Designing a nanobody against a periplasmic divalent cation tolerance protein

The target is a periplasmic divalent cation tolerance protein from Salinarimonadaceae, and the binder is a 122-residue nanobody. All structures and outcomes described here are computed predictions, unverified by measurement.

Target sequence: MDQPLFVYTTFPDVQTARRIAGLLVAEKLCACLNLLPGMHALYRHDGAVAEDTEVAAIVKTRAALADAVEARIRDAHPYDTPVFFRIDVTTADAATRAWLMAETGAT

Starting nanobody: QVQLQESGGGSVQAGGSLKLSCAASGRGFSNYNFGWFRQAPGQDREFVATIDFNGDTKYADSVKGRFTISRDNAKNTGYLQMNSLKPEDTAVYYCAAFRRKSARTPDYSYYWGQGTQVTVSS

Backbone model:
């Protein structure tokens, strides 16, 4: 039995994020993709703290599709190496689980 | 990895026009910013025009109003329409595809064509 899974990634701007999210939803690679604009990323670069503003994204999908989701985003992403984290979903209510499975073609 | 090849260079009289093309091969041309740069003898390579992955354009002041950058992502091709050419436009023109390396660095990867000569005679 497949499990709900979130893929976390980031995009440089809302226009890019909306375009790629639309591709994933239309291709049934996720049930939904949450886009959170105005995210400040702080990280070390050349011995100093660099800062960017990006769009954080949570892809609501299922474990069996995680590789395909990442590959699809990588193919359309404007970075050489986009960031991906997988976040296990311990539980979801029955209606949410059923919706996620139906919208990703697991019926 | 994107590979680029320019075409359309040549000689033209001042006031004339040329259209450069840049054919991309490899995956994901539409994900890259695209640009034209030029290098005259004894000079550093200089920015001419860019069009980013969202379609936004920028031009060097010296070419604004005379040059138009465009791209056709379906054909994996970028273009530079050069009008009202002047002798000072004489240079080797390079196309480039470039994009940010990752969310973990502000650094960019650049992929360059081999260059095409443009010569504008008076």
């Amino acid at each position: 039995m497949d499990q709900p899974l979130f893929v976390y990634t980031t995009f440089p701007d809302v226009q890019t994020a909306r375009r790629i999210a639309g591709l994933l939803v239309a291709e049934k690679l996720c049930a939904c993709l949450n886009l959170l604009p105005g995210m400040h990323a702080l990280y070390r670069h050349d011995g100093a703290v660099a800062e960017d503003t990006e769009v954080a994204a949570i892809v609501k999908t299922r474990a069996a599709l995680a590789d395909a989701v990442e590959a699809r985003i990588r193919d359309a992403h404007p970075y050489d190496t986009p960031v991906f984290f997988r976040i296990d979903v311990t539980t979801a209510d029955a209606a949410t689980r059923a919706w996620l499975m139906a919208e990703t073609g697991a019926t | 990895q994107v590979q680029l090849q320019e075409s359309g260079g040549g000689s033209v009289q001042a006031g004339g026009s040329l259209k450069l093309s840049c054919a991309a091969s490899g995956r994901g041309f539409s994900n890259y910013n695209f640009g034209w740069f030029r290098q005259a003898p004894g000079q550093d390579r200089e920015f001419v025009a860019t069009i980013d992955f969202n379609g936004d354009t920028k031009y060097a002041d010296s070419v604004k109003g005379r040059f138009t950058i465009s791209r056709d992502n379906a054909k994996n091709t970028g273009y530079l329409q050069m009008n009202s050419l002047k002798p000072e436009d004489t240079a080797v023109y390079y196309c480039a595809a470039f994009r940010r390396k990752s969310a973990r660095t502000p650094d960019y990867s650049y992929y360059w064509g081999q260059g095409t000569q443009v010569t504008v005679s008076s």

Numbering runs sequentially along each chain, without an antibody scheme. The site centres on the target's loop from H77 to T81, which the nanobody meets mainly through its third binding loop, CDR3. That binding loop also reaches target Y43, H45 and D52. CDR1 sits at a helix end bearing target D75 and A76, while CDR2 lies against target P12 and D13. Each mutant is compared with the best design so far, called the parent sequence.

Problem: Is S102N harmful or helpful?

Solution: Harmful, according to the prediction. Serine and asparagine at this CDR3 position both rest against target T81, so the contacts don't explain the decline.

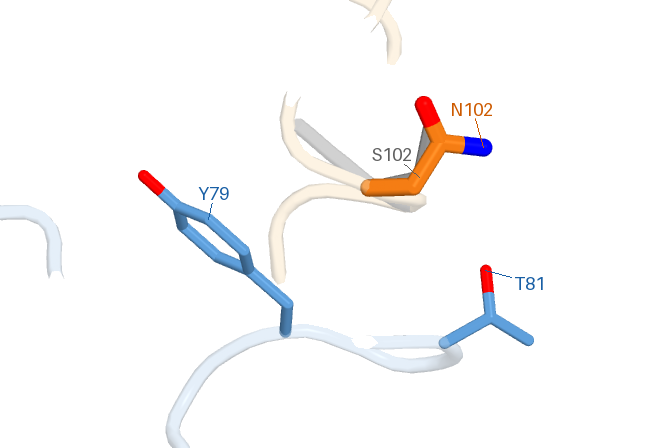
S102N beside target Y79 and T81, with the old side chain in gray, the new one in orange and target residues in blue. Throughout, dashed lines are the polar contacts of just the one model drawn; a bond that most other predictions lack is treated as absent in the text.

Problem: Is R99I something I'd regret ordering, binding-wise?

Solution: No, predicted binding improves, and R99I joins the parent sequence. The CDR3 arginine forms a salt bridge with target D80 and a hydrogen bond to the backbone of target H77. Isoleucine gives up both but still lies against target P78, Y79 and D80. Binder K101 and S109 also lose hydrogen bonds to target D80. A compact hydrophobic side chain may suit the proline and tyrosine rings well enough to outweigh these losses.

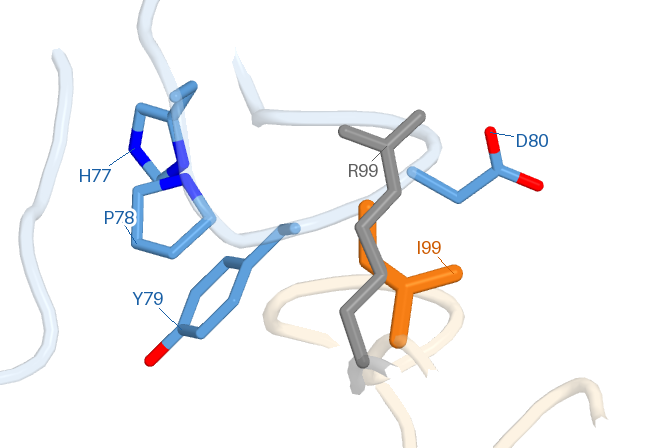
R99I with target H77, P78, Y79 and D80.

Problem: Is N31Y likely to make the binder stickier toward the target?

Solution: No, it is predicted to be far less sticky. In CDR1, N31 hydrogen-bonds to the target backbone at D75 and H77 and nestles against A76 and H77. The tyrosine mutant cannot be placed reliably, perhaps because a bulky ring cannot reproduce the small amide's fit at the helix end.

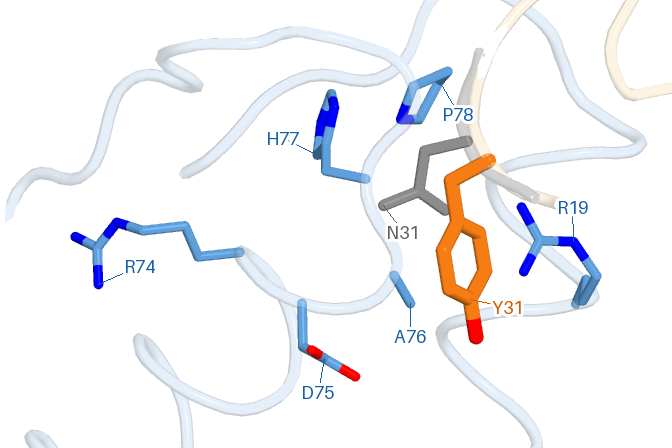
N31Y with target R19 and R74 through P78.

Problem: Does D107H hurt or help?

Solution: It hurts predicted binding badly. The CDR3 aspartate only grazes target H45, whereas histidine leans on it and forms a hydrogen bond. That looks like a gain, so the contacts leave this result unexplained.

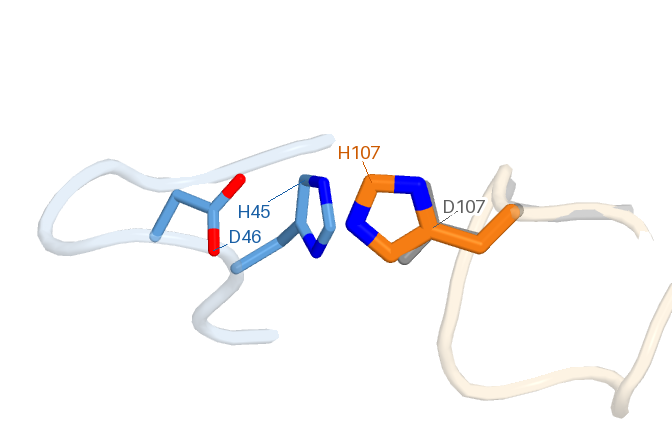
D107H beside target H45 and D46.

Problem: Would I regret ordering S102Y?

Solution: Probably; modelled binding gets much worse. Serine fits against target T81, but with tyrosine no dependable complex emerges. Taken with S102N, this suggests that this part of CDR3 prefers a very small residue.

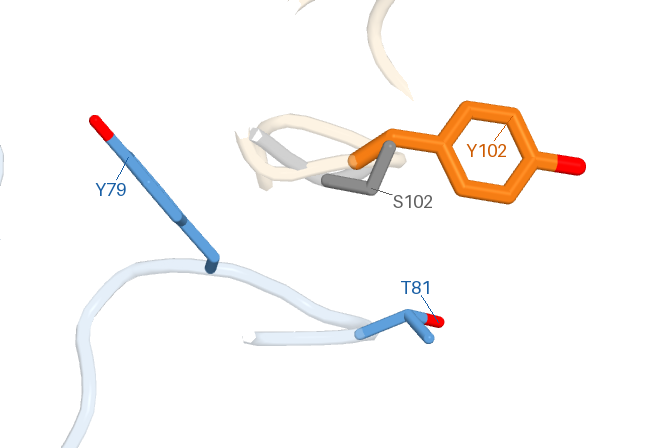
S102Y beside target Y79 and T81.

Problem: Are N31D, S102N and T105V together likely to make the binder stickier?

Solution: No, expect it to be far less sticky. How this mutant sits on the target is uncertain. An aspartate side chain at binder position 31 cannot donate hydrogen bonds to the backbone of target D75 and H77, and it puts negative charge near an acid. That may contribute, but S102N is already unfavorable alone, and T105V removes a hydroxyl near target Y43 and H45.

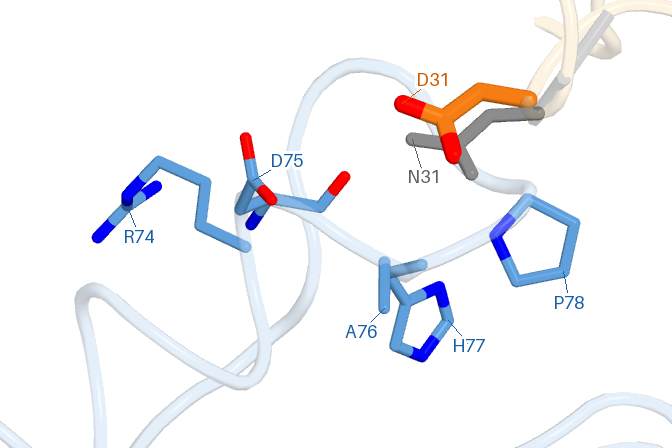
N31D, with the mutant laid onto the earlier design's pose, beside target R74 through P78.

Problem: Is the combination of G28A, K101R and S102K harmful or helpful?

Solution: Harmful, the prediction suggests. Position 28 in CDR1 makes no lasting contact either way. In CDR3, R101 keeps the backbone pairing with target T81 and adds a hydrogen bond there, while K102 still touches that threonine. Elsewhere, binder N54 loses contact with target Q15, and binder R100 and P106 lose their hold on target Y43. Those indirect losses may be the cost.

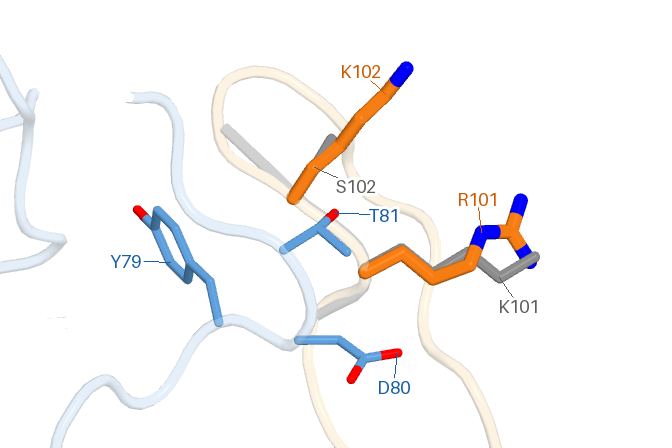
K101R and S102K with target Y79, D80 and T81.

Problem: Is R100H a mutation I'd regret ordering?

Solution: Probably; predicted binding falls sharply. R100 in CDR3 forms a salt bridge with target D52, hydrogen-bonds to target Y43, lies along target Y79 and pairs backbones with target D80. Histidine is shorter and mostly neutral, so it presumably cannot span these partners, and the mutant finds no convincing placement.

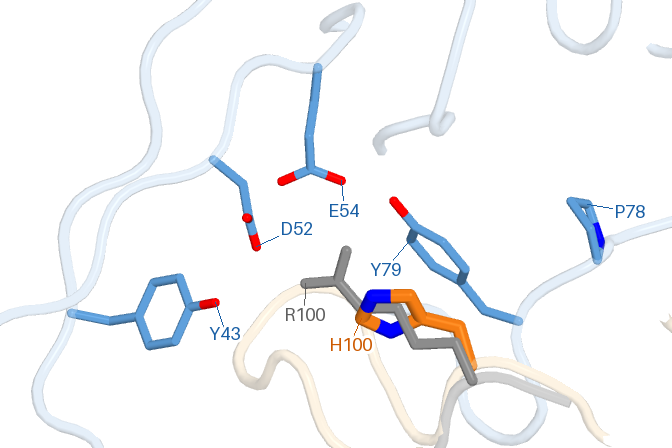
R100H with target Y43, D52, E54, P78 and Y79.

Problem: Are G28M, S102Q and D107E likely to make the binder stickier?

Solution: No, the mutant is predicted to be far less sticky, and its position on the target is unresolved. All three mutations add bulk: at a glycine without lasting contacts, a serine against target T81 and an aspartate near target H45. S102Q fits the poor showing of larger residues there, but its share cannot be separated.

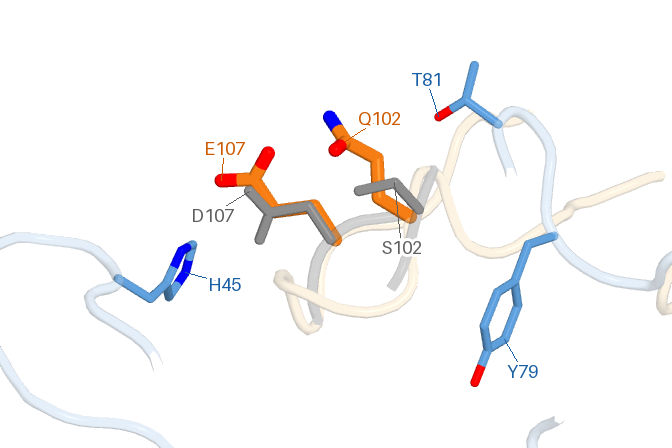
S102Q and D107E with target H45, Y79 and T81.

Problem: Is R100I harmful or helpful?

Solution: Very harmful in the prediction, again with no trustworthy bound structure. Unlike arginine, isoleucine offers neither a charge for target D52 nor a side-chain hydrogen bond for target Y43. The swap that pays off at binder position 99 seems to remove important chemistry one residue along.

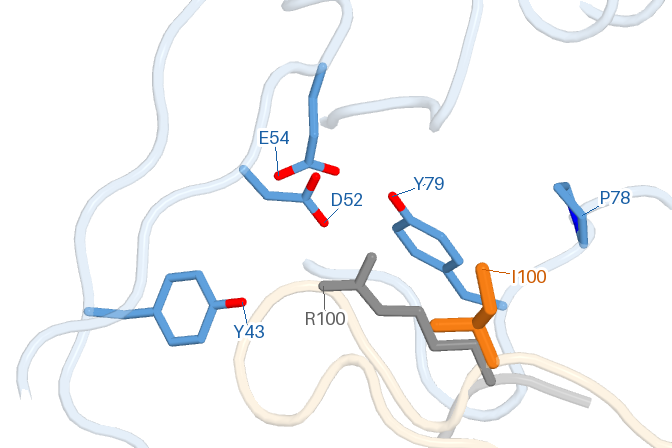
R100I with target Y43, D52, E54, P78 and Y79.

Problem: Would I regret ordering R100Q, A103S and T105R together?

Solution: Probably; computed binding gets worse. Glutamine keeps the contact with target Y79 and the backbone pairing with target D80, but loses the bonds to target D52 and Y43. Binder S103 still meets target Y79 but lets go of target V83, and binder R105 only brushes target H45. Binder K101 gains backbone hydrogen bonds with target D80 and T81, apparently too little to compensate.

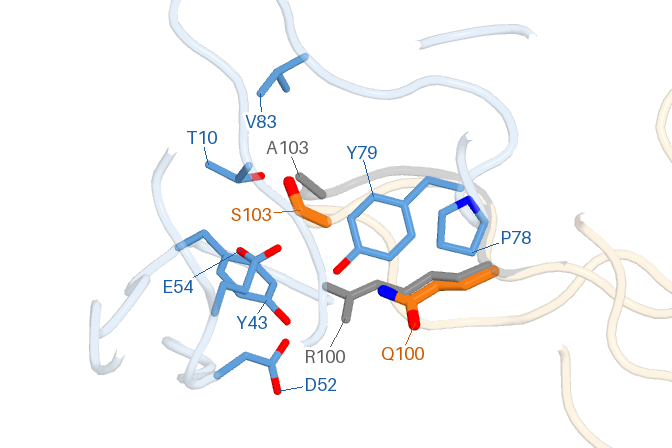
A103S and R100Q with target residues including Y43, D52, Y79 and V83.

Problem: Is S109T likely to make the binder stickier?

Solution: No, predicted binding is about unchanged, and the parent sequence keeps serine. Since R99I, this CDR3 residue only skims target D80. Threonine makes no lasting contact, so there seems little to lose.

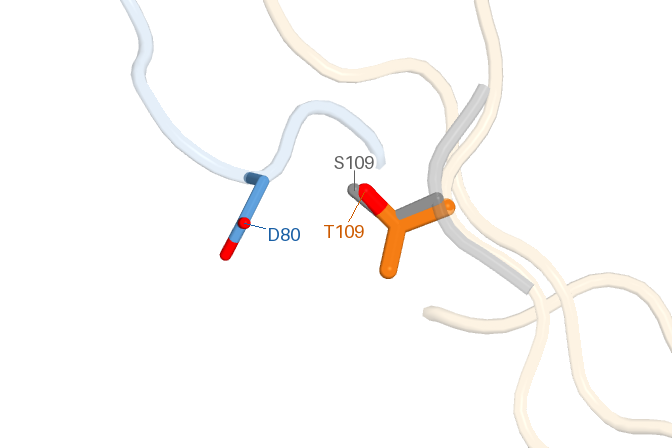
S109T beside target D80.

Problem: Are R100Y, R104F and D107Y harmful or helpful?

Solution: Very harmful, by prediction. With these three aromatic residues in CDR3, no reliable complex forms in the model. Binder R104 and D107 touch the target only lightly, so losing the salt bridge from R100 to target D52 is a natural suspect, though D107H shows that position 107 is also sensitive.

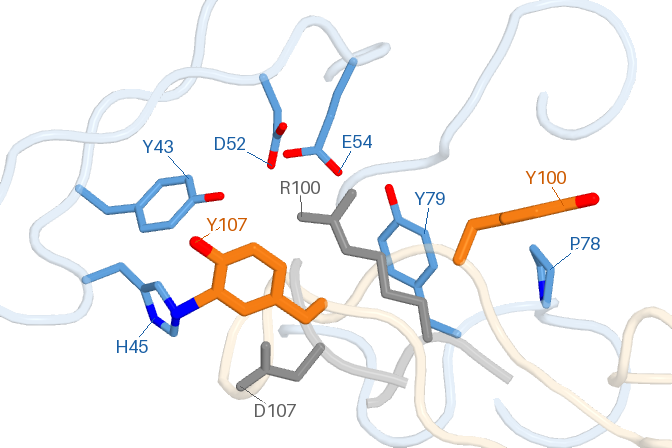
R100Y and D107Y with target residues including Y43, H45, D52 and Y79.

Problem: Is R104Y something I'd regret ordering?

Solution: No, modelled binding improves, and the parent sequence takes it on. The CDR3 arginine brushes target Y43, R44 and V83, while tyrosine brushes target Y43 and T81. Such faint contacts explain little, although removing a positive charge near target R44 might help.

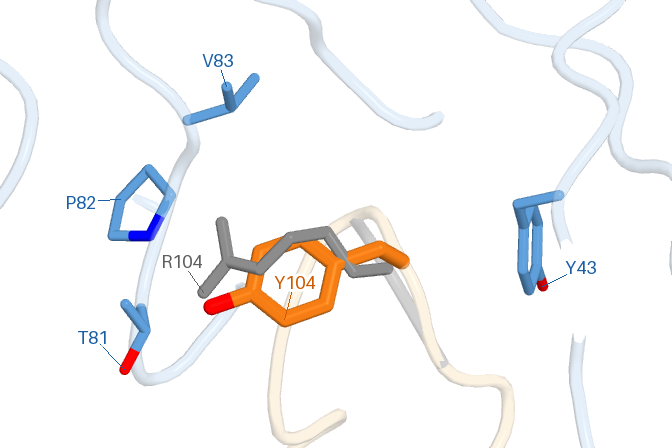
R104Y with target Y43, T81, P82 and V83.

Problem: Are N31Y, Y104L and P106N likely to make the binder stickier?

Solution: No, it is expected to be far less sticky, with no clear binding arrangement. N31Y alone is very damaging and could suffice. The other mutations remove the new tyrosine and the proline that rests on target Y43 and H45.

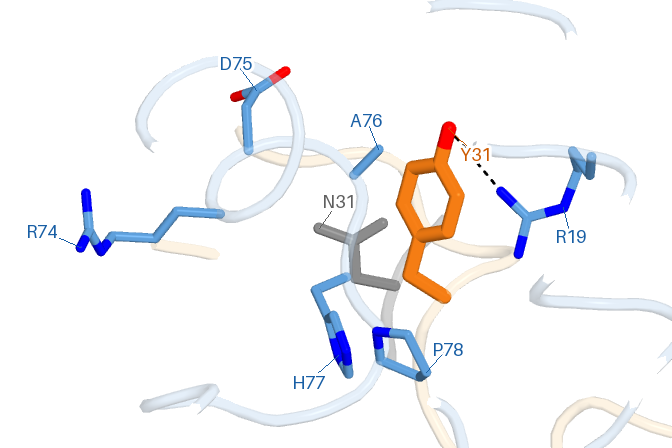
N31Y with target R19 and R74 through P78.

Problem: Do Y104L, T105D and P106G hurt or help?

Solution: They greatly hurt predicted binding. Binder L104 settles against target Y43 and binder D105 against target H45, but glycine scarcely reaches either ring. Losing proline's packing and rigidity may outweigh the gains. Binder D107 also ends up near target D46, where like charges could repel.

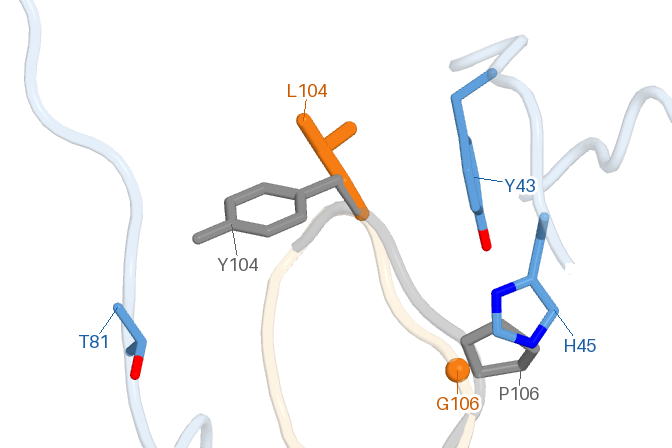
Y104L and P106G with target Y43, H45 and T81.

Problem: Would I regret ordering G28R, F53Y and T105D together?

Solution: No, predicted binding improves, and all three enter the parent sequence. Where glycine has no lasting contact, R28 in CDR1 lies against target D75, forms a salt bridge with it and hydrogen-bonds to the target backbone at R74 and D75. In CDR2, Y53 keeps a ring against target P12 and P78 and adds a hydrogen bond to target D13. Binder D105, like threonine, only grazes target Y43 and H45, and binder D107 again sits near target D46. The new polar bonds plausibly drive the gain, but none of these mutations is tested alone.

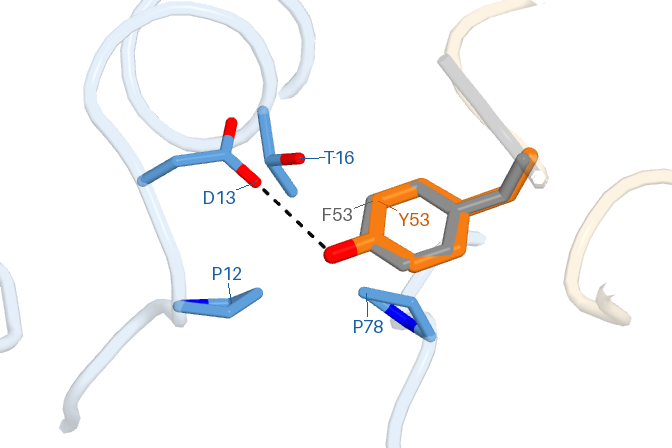
F53Y with target P12, D13, T16 and P78.

Problem: Are R28N, Y53F and I99T likely to make the binder stickier?

Solution: No, it is computed to be far less sticky. Binder N28 retains just a faint touch on target D75. Binder F53 loses the hydrogen bond to target D13 and sits against target T16 and P78. Binder T99 hydrogen-bonds to the backbone of target P78 and still meets target D80, but gives up packing against the P78 and Y79 rings. Binder D107 also loses a hydrogen bond to target H45. Any of these losses could contribute.

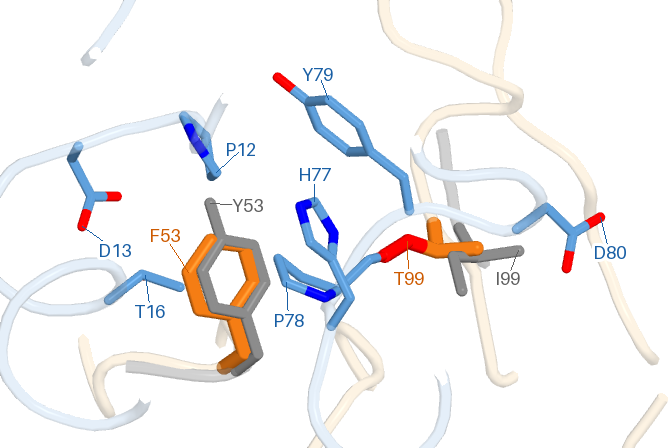
Y53F and I99T with target P12, D13, T16 and H77 through D80.

Problem: Is R27H harmful or helpful?

Solution: Neither, going by the prediction, so arginine stays. This CDR1 residue forms a salt bridge with target D75 in the starting nanobody, but by now neither it nor histidine makes a lasting contact. Binder R28 loses its hydrogen bond to the backbone of target D75 at little apparent cost.

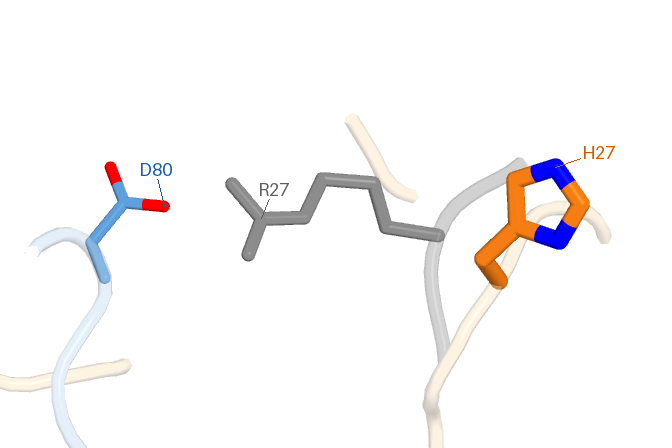
R27H with target D80.

The best design carries G28R, F53Y, R99I, R104Y and T105D. It is predicted to bind far better than the starting nanobody, with a confidently modelled interface.

Final nanobody: QVQLQESGGGSVQAGGSLKLSCAASGRRFSNYNFGWFRQAPGQDREFVATIDYNGDTKYADSVKGRFTISRDNAKNTGYLQMNSLKPEDTAVYYCAAFIRKSAYDPDYSYYWGQGTQVTVSS

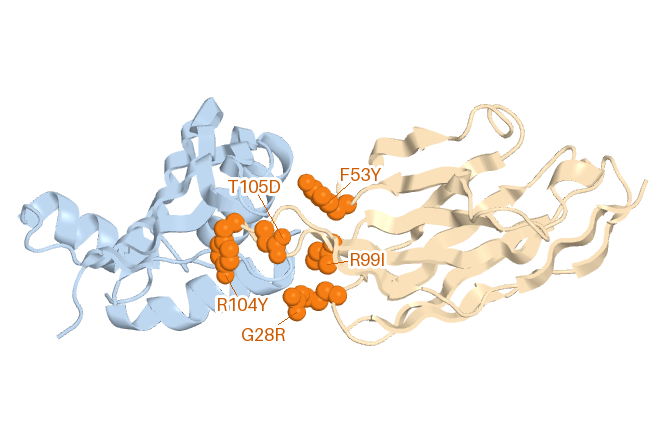
The final complex, with the target in pale blue, the binder in pale orange and side chains that differ from the start as orange spheres.

The predictions favor a binder anchored by arginine at 100, reaching target D52, Y43 and Y79, and by asparagine at 31, bonding to the target backbone at the helix end. They favor hydrophobic isoleucine at 99 against target P78 and Y79, a small serine at 102 against target T81, and tyrosine over arginine at 104. On the evidence of combined mutations, they also favor arginine at 28 for target D75, tyrosine at 53 for target D13 and the nearby prolines, and proline at 106 against target Y43 and H45.

The same predictions argue against replacing binder R100 or N31, enlarging position 102, or putting histidine at 107. They also caution against choosing a residue just because it adds a hydrogen bond, since the fit of the whole loop appears to matter more.